Engineer: The surface this minibinder covers lies on a bacterial PadR-family transcription regulator. It combines helices bearing aromatic, methionine, proline and glycine residues with a positively charged loop and strand.

The target sequence is: MDASIDKLLPLSEATYYILLALNEPAHGYAIMQQVEAISEGAVKIGPGTMYGAFANLEKQGLIVMVREAERRKVYTMTEMGRHVLLAQLRRLRLMVRVGEASAPFLAKY

The starting binder, 87 residues long, is: QVDIIFSKAEKILKDRYGLDIDFDSDDSYFSDDSAKKFAQKIAKEFKKELKSRLKKAKSPEDAKDLAEFFFSVFLDMVEAYIKKKNQ

Predicted starting complex, target first:
């Protein structure tokens, strides 16, 4: 699991928030709204970026379509997707820890 | 294919919400109608992006799937706006 997950890291910021939004099943527009909300406006993704991300995530086995009705494809995060998201979180915690410890002068900005 | 998808959206919006919108026109039939203005603005942006991405589509099947995705998102955005305005 660890070696195969490492090939999928790092996640882009957009992909990270897309996976977070798929903690529960959702469709494209709902995910776009959730990504903007949970990132506090820092990440706003359009339908083209979303489409490309879904295609890639589905190919990688990190999300799966659980139903399709009335022009909406509903996706959810897979177990592998959860593991990759957790691995990304560990990477982010290390980046924060090292950054704060190594550059006290950065705290002035 | 882009024109067909947005023509379907025009029909749905007219049938469900009484919005008589021509997404191929720069005309505003009701310049003070916020739902119509929103839908036309989003349609212009979506058509531009969709046309750009269709140039990179690798097959007719991928192009159709991409266009249907844009259609779904577009219609949901407009419907959410209308629902919010009616609160």
């Amino acid at each position: 699991m660890d070696a195969s997950i490492d090939k999928l890291l790092p996640l882009s910021e957009a992909t990270y928030y897309i996976l977070l939004a798929l903690n529960e099943p959702a469709h494209g527009y709902a995910i776009m709204q959730q990504v903007e909300a949970i990132s506090e406006g820092a990440v706003k993704i359009g339908p083209g970026t979303m489409y490309g991300a879904f295609a890639n995530l589905e190919k990688q086995g990190l999300i799966v379509m659980v139903r399709e009705a009335e022009r909406r494809k509903v996706y959810t995060m897979t177990e592998m997707g959860r593991h990759v998201l957790l691995a990304q979180l560990r990477r982010l915690r290390l980046m924060v820890r090292v950054g704060e410890a190594s550059a006290p002068f950065l705290a002035k900005y | 294919q882009v024109d067909i998808i947005f023509s379907k959206a025009e029909k749905i919006l007219k049938d469900r919400y009484g919005l008589d919108i021509d997404f191929d026109s720069d005309d505003s039939y009701f310049s003070d109608d916020s739902a119509k203005k929103f839908a036309q603005k989003i349609a212009k942006e979506f058509k531009k992006e969709l046309k750009s991405r269709l140039k990179k589509a690798k097959s007719p099947e991928d192009a159709k799937d991409l266009a249907e995705f844009f259609f779904s998102v577009f219609l949901d955005m407009v419907e959410a706006y209308i629902k919010k305005k009616n609160q």

Analyst: The binder meets that surface mainly through its fourth helix, with help from its third. Every structure here, and every gain, loss or lack of change, is computed rather than measured. Each variant is compared with the baseline, meaning the best design so far.

Engineer: In the binder's fourth helix, Met77 rests against target Tyr29. True or false: p.Met77Phe changes binding very little.

Analyst: True, as predicted. The ring keeps Tyr29 and reaches target Met32, while binder Val73 loses touch with target Pro47. The gain and loss may cancel, and the baseline stays.

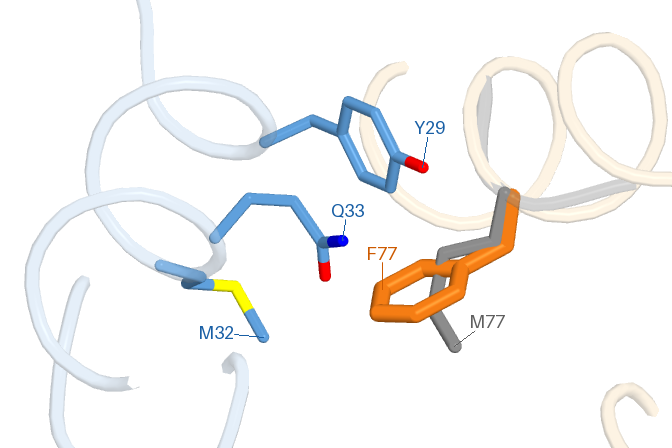
The p.Met77Phe site with target Tyr29, Met32 and Gln33, showing the old side chain in gray, the new in orange and target residues in blue. In every panel, a dashed line is a polar contact in that particular model; only those that persist from model to model count as bonds in the text.

Engineer: One turn along, binder Ala80 also touches target Tyr29. Is binding impaired by p.Ala80Tyr?

Analyst: No, predicted binding is preserved. Tyrosine meets the same residue and finds no other partner, so its bulk seems to add little. Alanine stays.

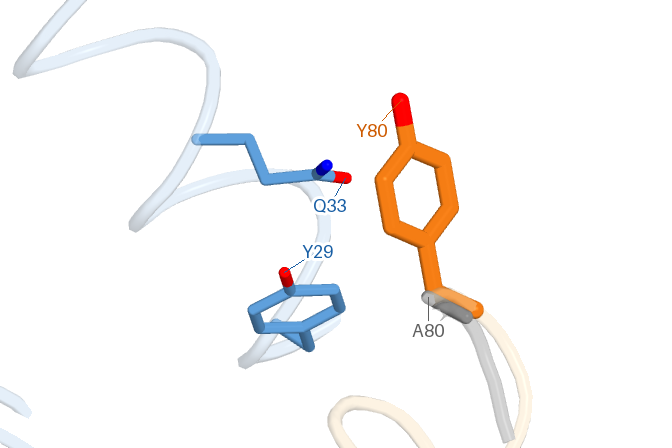
The p.Ala80Tyr site with target Tyr29 and Gln33.

Engineer: Binder Asp76, on that helix, lies against target His27, Tyr29 and Arg72 and forms salt bridges with Arg71 and Arg72. Is p.Asp76Met likely to be harmful?

Analyst: Yes, it is predicted to be very harmful. No reliable bound arrangement emerges, so new contacts cannot be described. Removing the negative charge beside those arginines is a plausible cause. Aspartate stays.

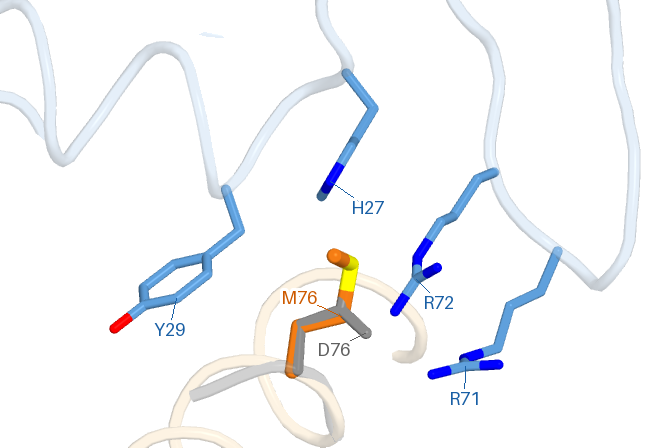
The p.Asp76Met variant laid onto the baseline's pose, with target His27, Tyr29, Arg71 and Arg72.

Engineer: In the binder's third helix, Arg53 touches target Gly48 and hydrogen-bonds to its backbone. Could p.Arg53Glu cost the binder some grip?

Analyst: No, the modelled grip stays about as before. Glutamate touches Gly48 without the hydrogen bond, and target Pro47 gains binder Glu49 while losing Val73. The positive charge appears dispensable, but the baseline is unchanged.

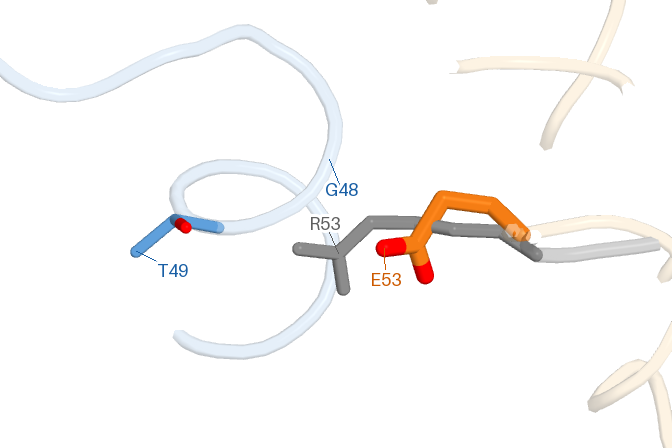
The p.Arg53Glu site with target Gly48 and Thr49.

Engineer: True or false: p.Arg53Gln, replacing that same partner of target Gly48 with a neutral amide, changes binding very little.

Analyst: True, by the prediction. Glutamine also keeps the Gly48 contact and drops the hydrogen bond, suggesting that bond contributes little. The mutation is not kept.

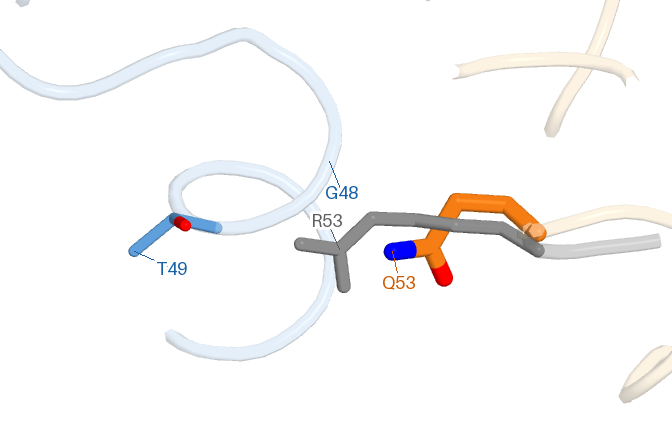
The p.Arg53Gln site with target Gly48 and Thr49.

Engineer: Is binding impaired by p.Arg53Val, which puts a short, branched side chain where arginine reaches target Gly48?

Analyst: No, it is expected to hold. Valine only grazes Gly48. Binder Glu49 meets target Pro47 as Val73 leaves it, and binder Asp62 hydrogen-bonds to target Tyr51, perhaps compensating. The starting design remains the baseline.

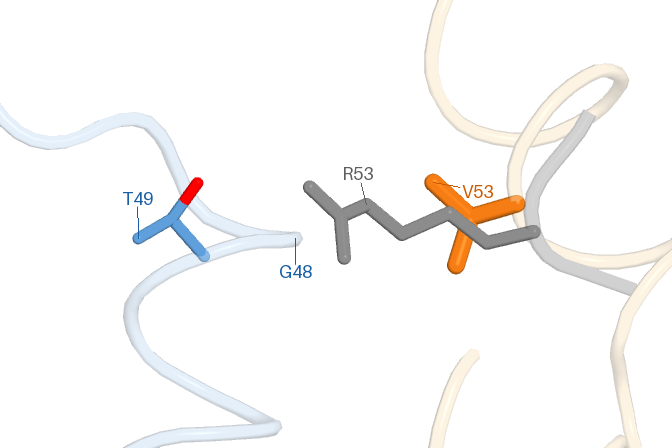
The p.Arg53Val site with target Gly48 and Thr49.

Engineer: Ser72, in the binder's fourth helix, hydrogen-bonds to the backbone of target Arg71. Is p.Ser72Asn likely to be harmful?

Analyst: No, the prediction is neutral. Asparagine keeps that bond and adds packing and a bond from its own backbone to Arg71. However, binder Phe71 leaves Arg71, and binder Asp65 loses its hydrogen bond to target Tyr51. It looks like an even trade, and serine stays.

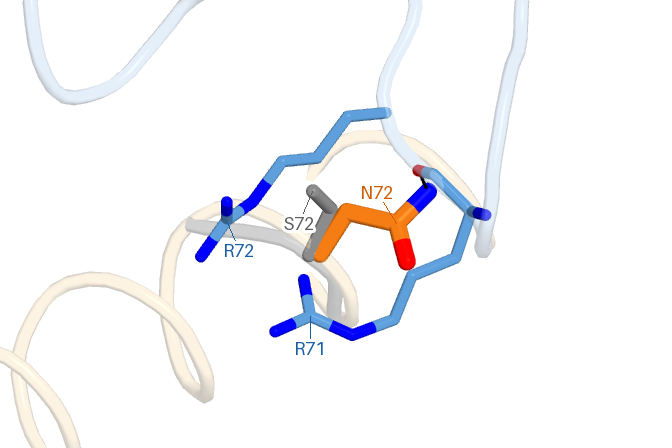
The p.Ser72Asn site with target Arg71 and Arg72.

Engineer: Next door, binder Val73 sits against target Met32 and Pro47. Could p.Val73Trp cost some grip?

Analyst: No, the predicted grip tightens. Tryptophan keeps those partners and adds target Gly28, Tyr29, Ile45, Gly46 and Met50. Glycines have no side chain and can leave room for a broad ring, so tryptophan probably fills a largely nonpolar hollow that valine cannot. This variant becomes the baseline.

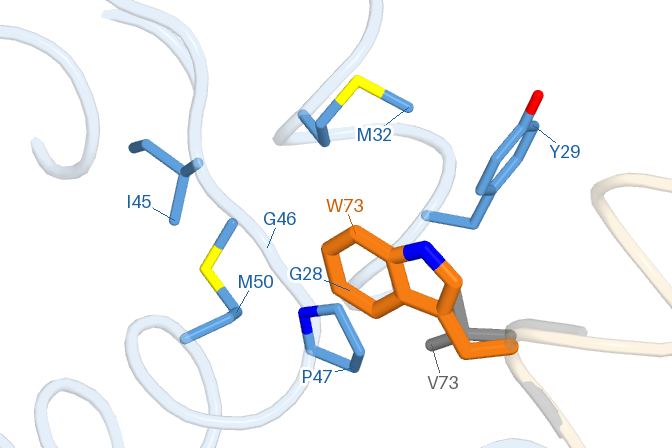
The p.Val73Trp site with target Gly28, Tyr29, Met32, Ile45, Gly46, Pro47 and Met50.

Engineer: Binder Phe46, in the third helix, touches target Pro47, and binder Phe71, in the fourth, touches target Arg71. True or false: p.Phe46His/p.Phe71Val changes binding very little.

Analyst: True, computationally. Histidine just brushes Pro47 and valine has no lasting target contact, which suggests both phenylalanines are peripheral. Neither mutation is carried forward.

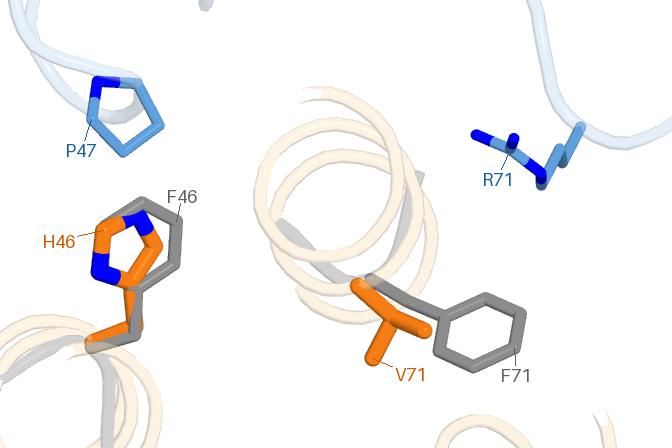
The p.Phe46His/p.Phe71Val sites with target Pro47 and Arg71.

Engineer: Binder Arg53 still touches and hydrogen-bonds to target Gly48 in this baseline. Is binding impaired by p.Arg53Ala?

Analyst: No, it is predicted to be preserved. Alanine makes no consistent contact, while binder Asp62 gains a hydrogen bond to target Tyr51. A long side chain seems optional here. The baseline holds.

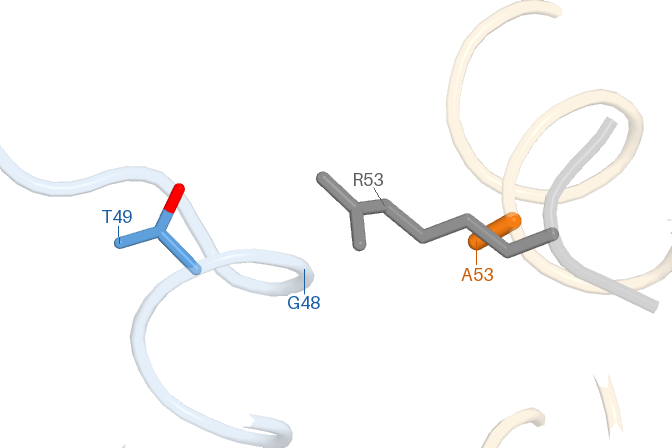
The p.Arg53Ala site with target Gly48 and Thr49.

Engineer: Phe69, in the binder's fourth helix, nestles among target Pro47, Met50, Tyr51 and Phe54. Is p.Phe69Tyr likely to be harmful?

Analyst: Yes, severely so in the prediction, and the binder cannot be placed with confidence. Tyrosine adds only a hydroxyl, but this nonpolar pocket may offer it neither room nor a hydrogen-bond partner. Phenylalanine stays.

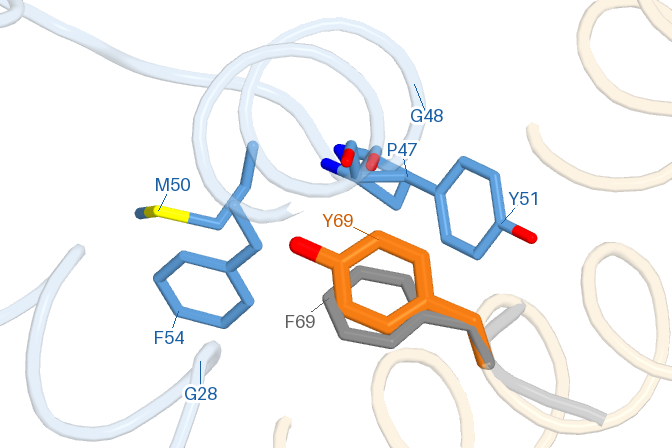
The p.Phe69Tyr variant laid onto the baseline's pose, with target Gly28, Pro47, Gly48, Met50, Tyr51 and Phe54.

Engineer: On the same helix, binder Ser72 touches target Arg71 and bonds to its backbone, while binder Glu79 now forms a salt bridge with target Arg72. Could p.Ser72Gln/p.Glu79Asp cost some grip?

Analyst: No, the computed grip is much the same. Glutamine lies against both arginines without the hydrogen bond, and the shorter aspartate loses steady contact. The lost interactions may be minor, or offset by the new packing. Neither mutation is kept.

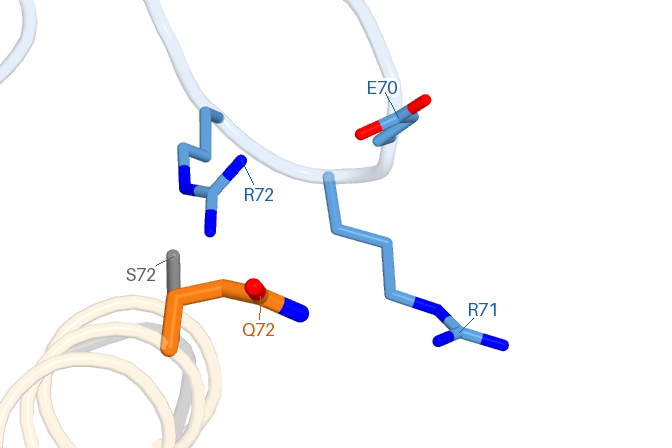
The p.Ser72Gln site with target Glu70, Arg71 and Arg72.

Engineer: Return to binder Phe69, amid target Pro47, Met50, Tyr51 and Phe54. True or false: p.Phe69Leu changes binding very little.

Analyst: False; predicted binding deteriorates sharply, leaving no trustworthy placement. Leucine is nonpolar but smaller and not flat. Taken with the tyrosine result, this suggests the pocket needs both phenylalanine's shape and its nonpolar tip. The baseline stays.

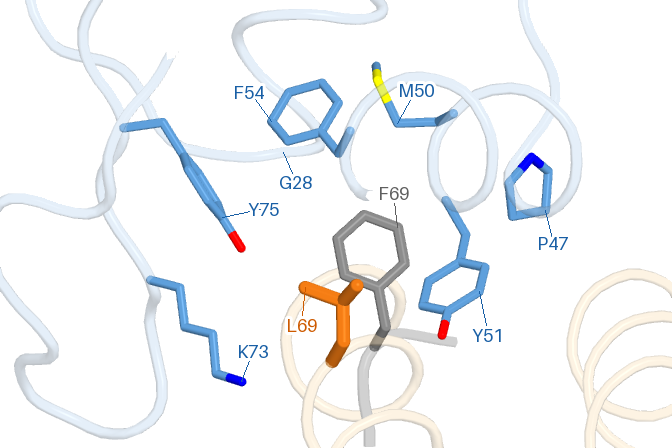
The p.Phe69Leu site with target residues including Pro47, Met50, Tyr51 and Phe54.

Engineer: With binder Trp73 now present, is binding impaired by p.Arg53Gln, replacing the arginine bonded to target Gly48?

Analyst: No, modelled binding is again preserved. Glutamine touches Gly48 without bonding, and binder Asp62 hydrogen-bonds to target Tyr51. The position seems tolerant in either background, and the baseline is unchanged.

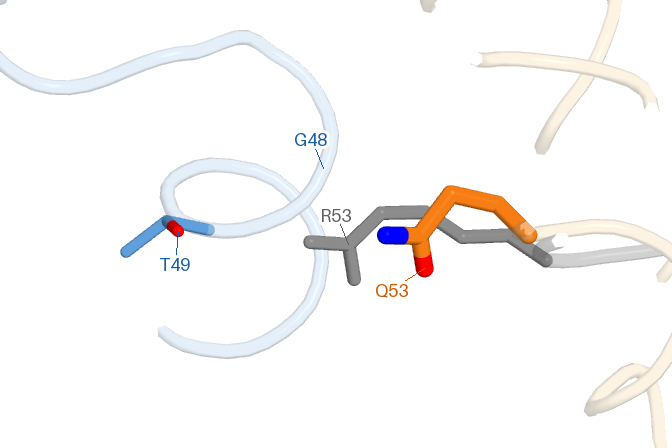
The p.Arg53Gln site beside target Gly48 and Thr49.

Engineer: In the fourth helix, binder Leu66 touches target Tyr51, while binder Asp76 touches target Tyr29 and pairs with Arg72. Is p.Leu66Ile/p.Asp76Glu likely to be harmful?

Analyst: Yes, a large loss is predicted, and the pair is dropped. Both new residues keep those contacts, and glutamate adds packing against Arg72. Elsewhere, binder Arg53 loses its packing against target Gly48, and binder Asp65 its hydrogen bond to Tyr51. These shifts hardly explain such a loss. Altered branching or length may disturb how the helix sits, but neither mutation can be singled out.

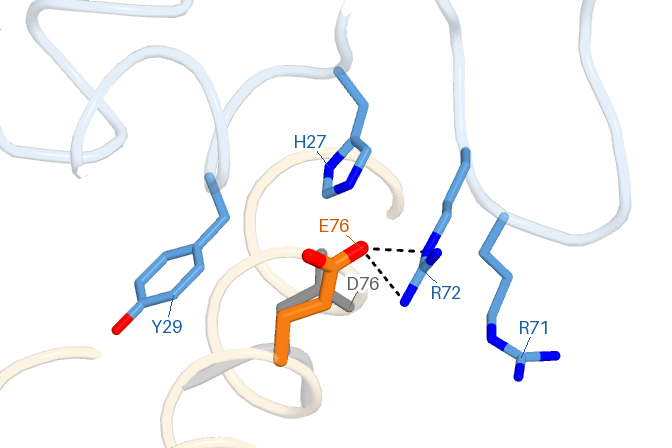
The p.Asp76Glu site with target His27, Tyr29, Arg71 and Arg72.

Engineer: Binder Arg53 bonds to target Gly48, and binder Met77 leans on target Tyr29. Could p.Arg53Ala/p.Met77Ala cost some grip?

Analyst: No, the expected grip stays about level. Ala53 loses contact, Ala77 still reaches Tyr29, and binder Asp62 bonds to target Tyr51. Neither long side chain appears essential, though the baseline keeps both.

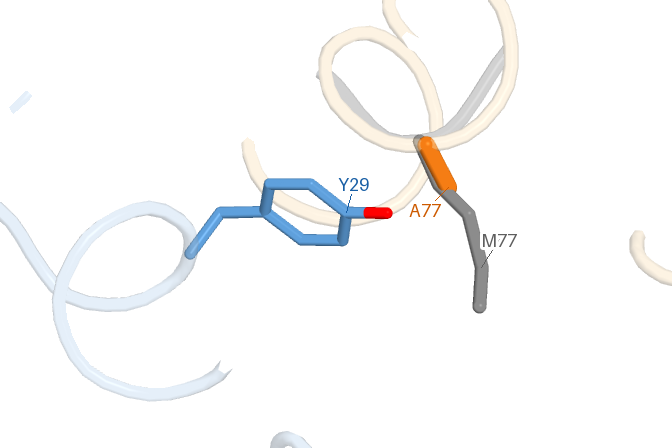
The p.Met77Ala site with target Tyr29.

Engineer: Take binder Arg53 at target Gly48 again, along with binder Phe71 against target Arg71. True or false: p.Arg53Met/p.Phe71Leu changes binding very little.

Analyst: False; predicted binding improves, and this becomes the baseline. Methionine lies against Gly48, leucine has no persistent target contact, and binder Glu49 gains a hydrogen bond to the Gly48 backbone. A flexible, nonpolar chain may cover the glycine while letting Glu49 approach. Still, the other replacements at position 53 are neutral and neither mutation appears alone, so the credit belongs to the pair.

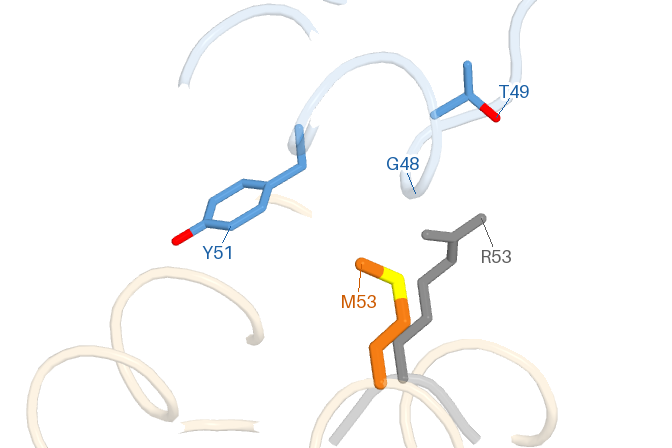
The p.Arg53Met site with target Gly48, Thr49 and Tyr51.

Engineer: In the fourth helix, binder Asp65 touches and hydrogen-bonds to target Tyr51 and forms a salt bridge with target Lys73. Binder Trp73 covers the patch around target Met32 and Pro47. Is binding impaired by p.Asp65Lys/p.Trp73Val?

Analyst: Yes, it is predicted to be impaired. Lysine keeps only the packing against Tyr51, and valine only Met32, although binder Glu49 picks up Pro47. Undoing the earlier tryptophan gain probably hurts, and a positive charge near target Lys73 may too, but their shares cannot be separated. Neither mutation is kept.

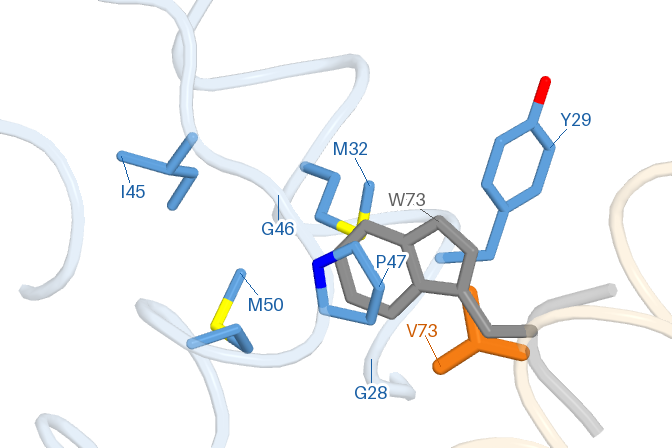
The p.Trp73Val site with target Gly28, Tyr29, Met32, Ile45, Gly46, Pro47 and Met50.

Engineer: Which design is best overall?

Analyst: The one carrying p.Arg53Met/p.Phe71Leu/p.Val73Trp. Its predicted binding is far better than the starting design's, and its interface is modelled with confidence.

Its sequence is: QVDIIFSKAEKILKDRYGLDIDFDSDDSYFSDDSAKKFAQKIAKEFKKELKSMLKKAKSPEDAKDLAEFFLSWFLDMVEAYIKKKNQ

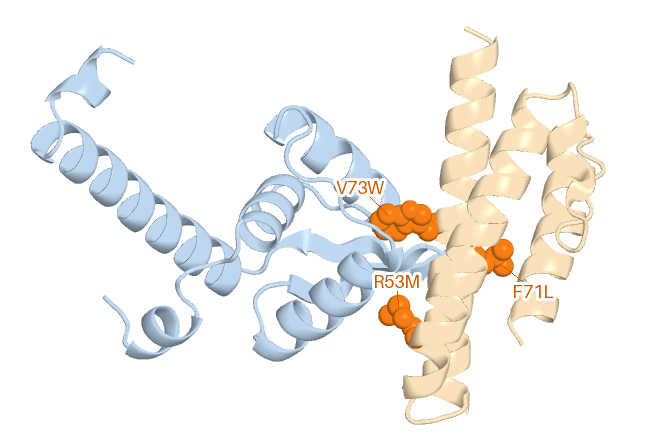
The whole final complex, with the target pale blue, the binder pale orange and side chains that differ from the start as orange spheres.

Engineer: What does this target want from a binder?

Analyst: The predictions favor a helix carrying aromatic anchors with acidic residues on either side. Binder position 69 calls for phenylalanine against target Pro47, Met50, Tyr51 and Phe54, and position 73 for tryptophan across the neighboring glycine-lined patch. Binder Asp76 pairs with target Arg72, and binder Asp65 with target Lys73 and Tyr51, though Asp65's own contribution is not isolated. Methionine at binder position 53 and leucine at 71 are favored together, while positions 46, 72, 77, 79 and 80 tolerate the replacements tried without benefit.

The predictions argue against tyrosine or leucine at 69, methionine in place of the acid at 76, and shrinking 73 back to valine. They also disfavor combining isoleucine at 66 with glutamate at 76, however conservative those mutations look.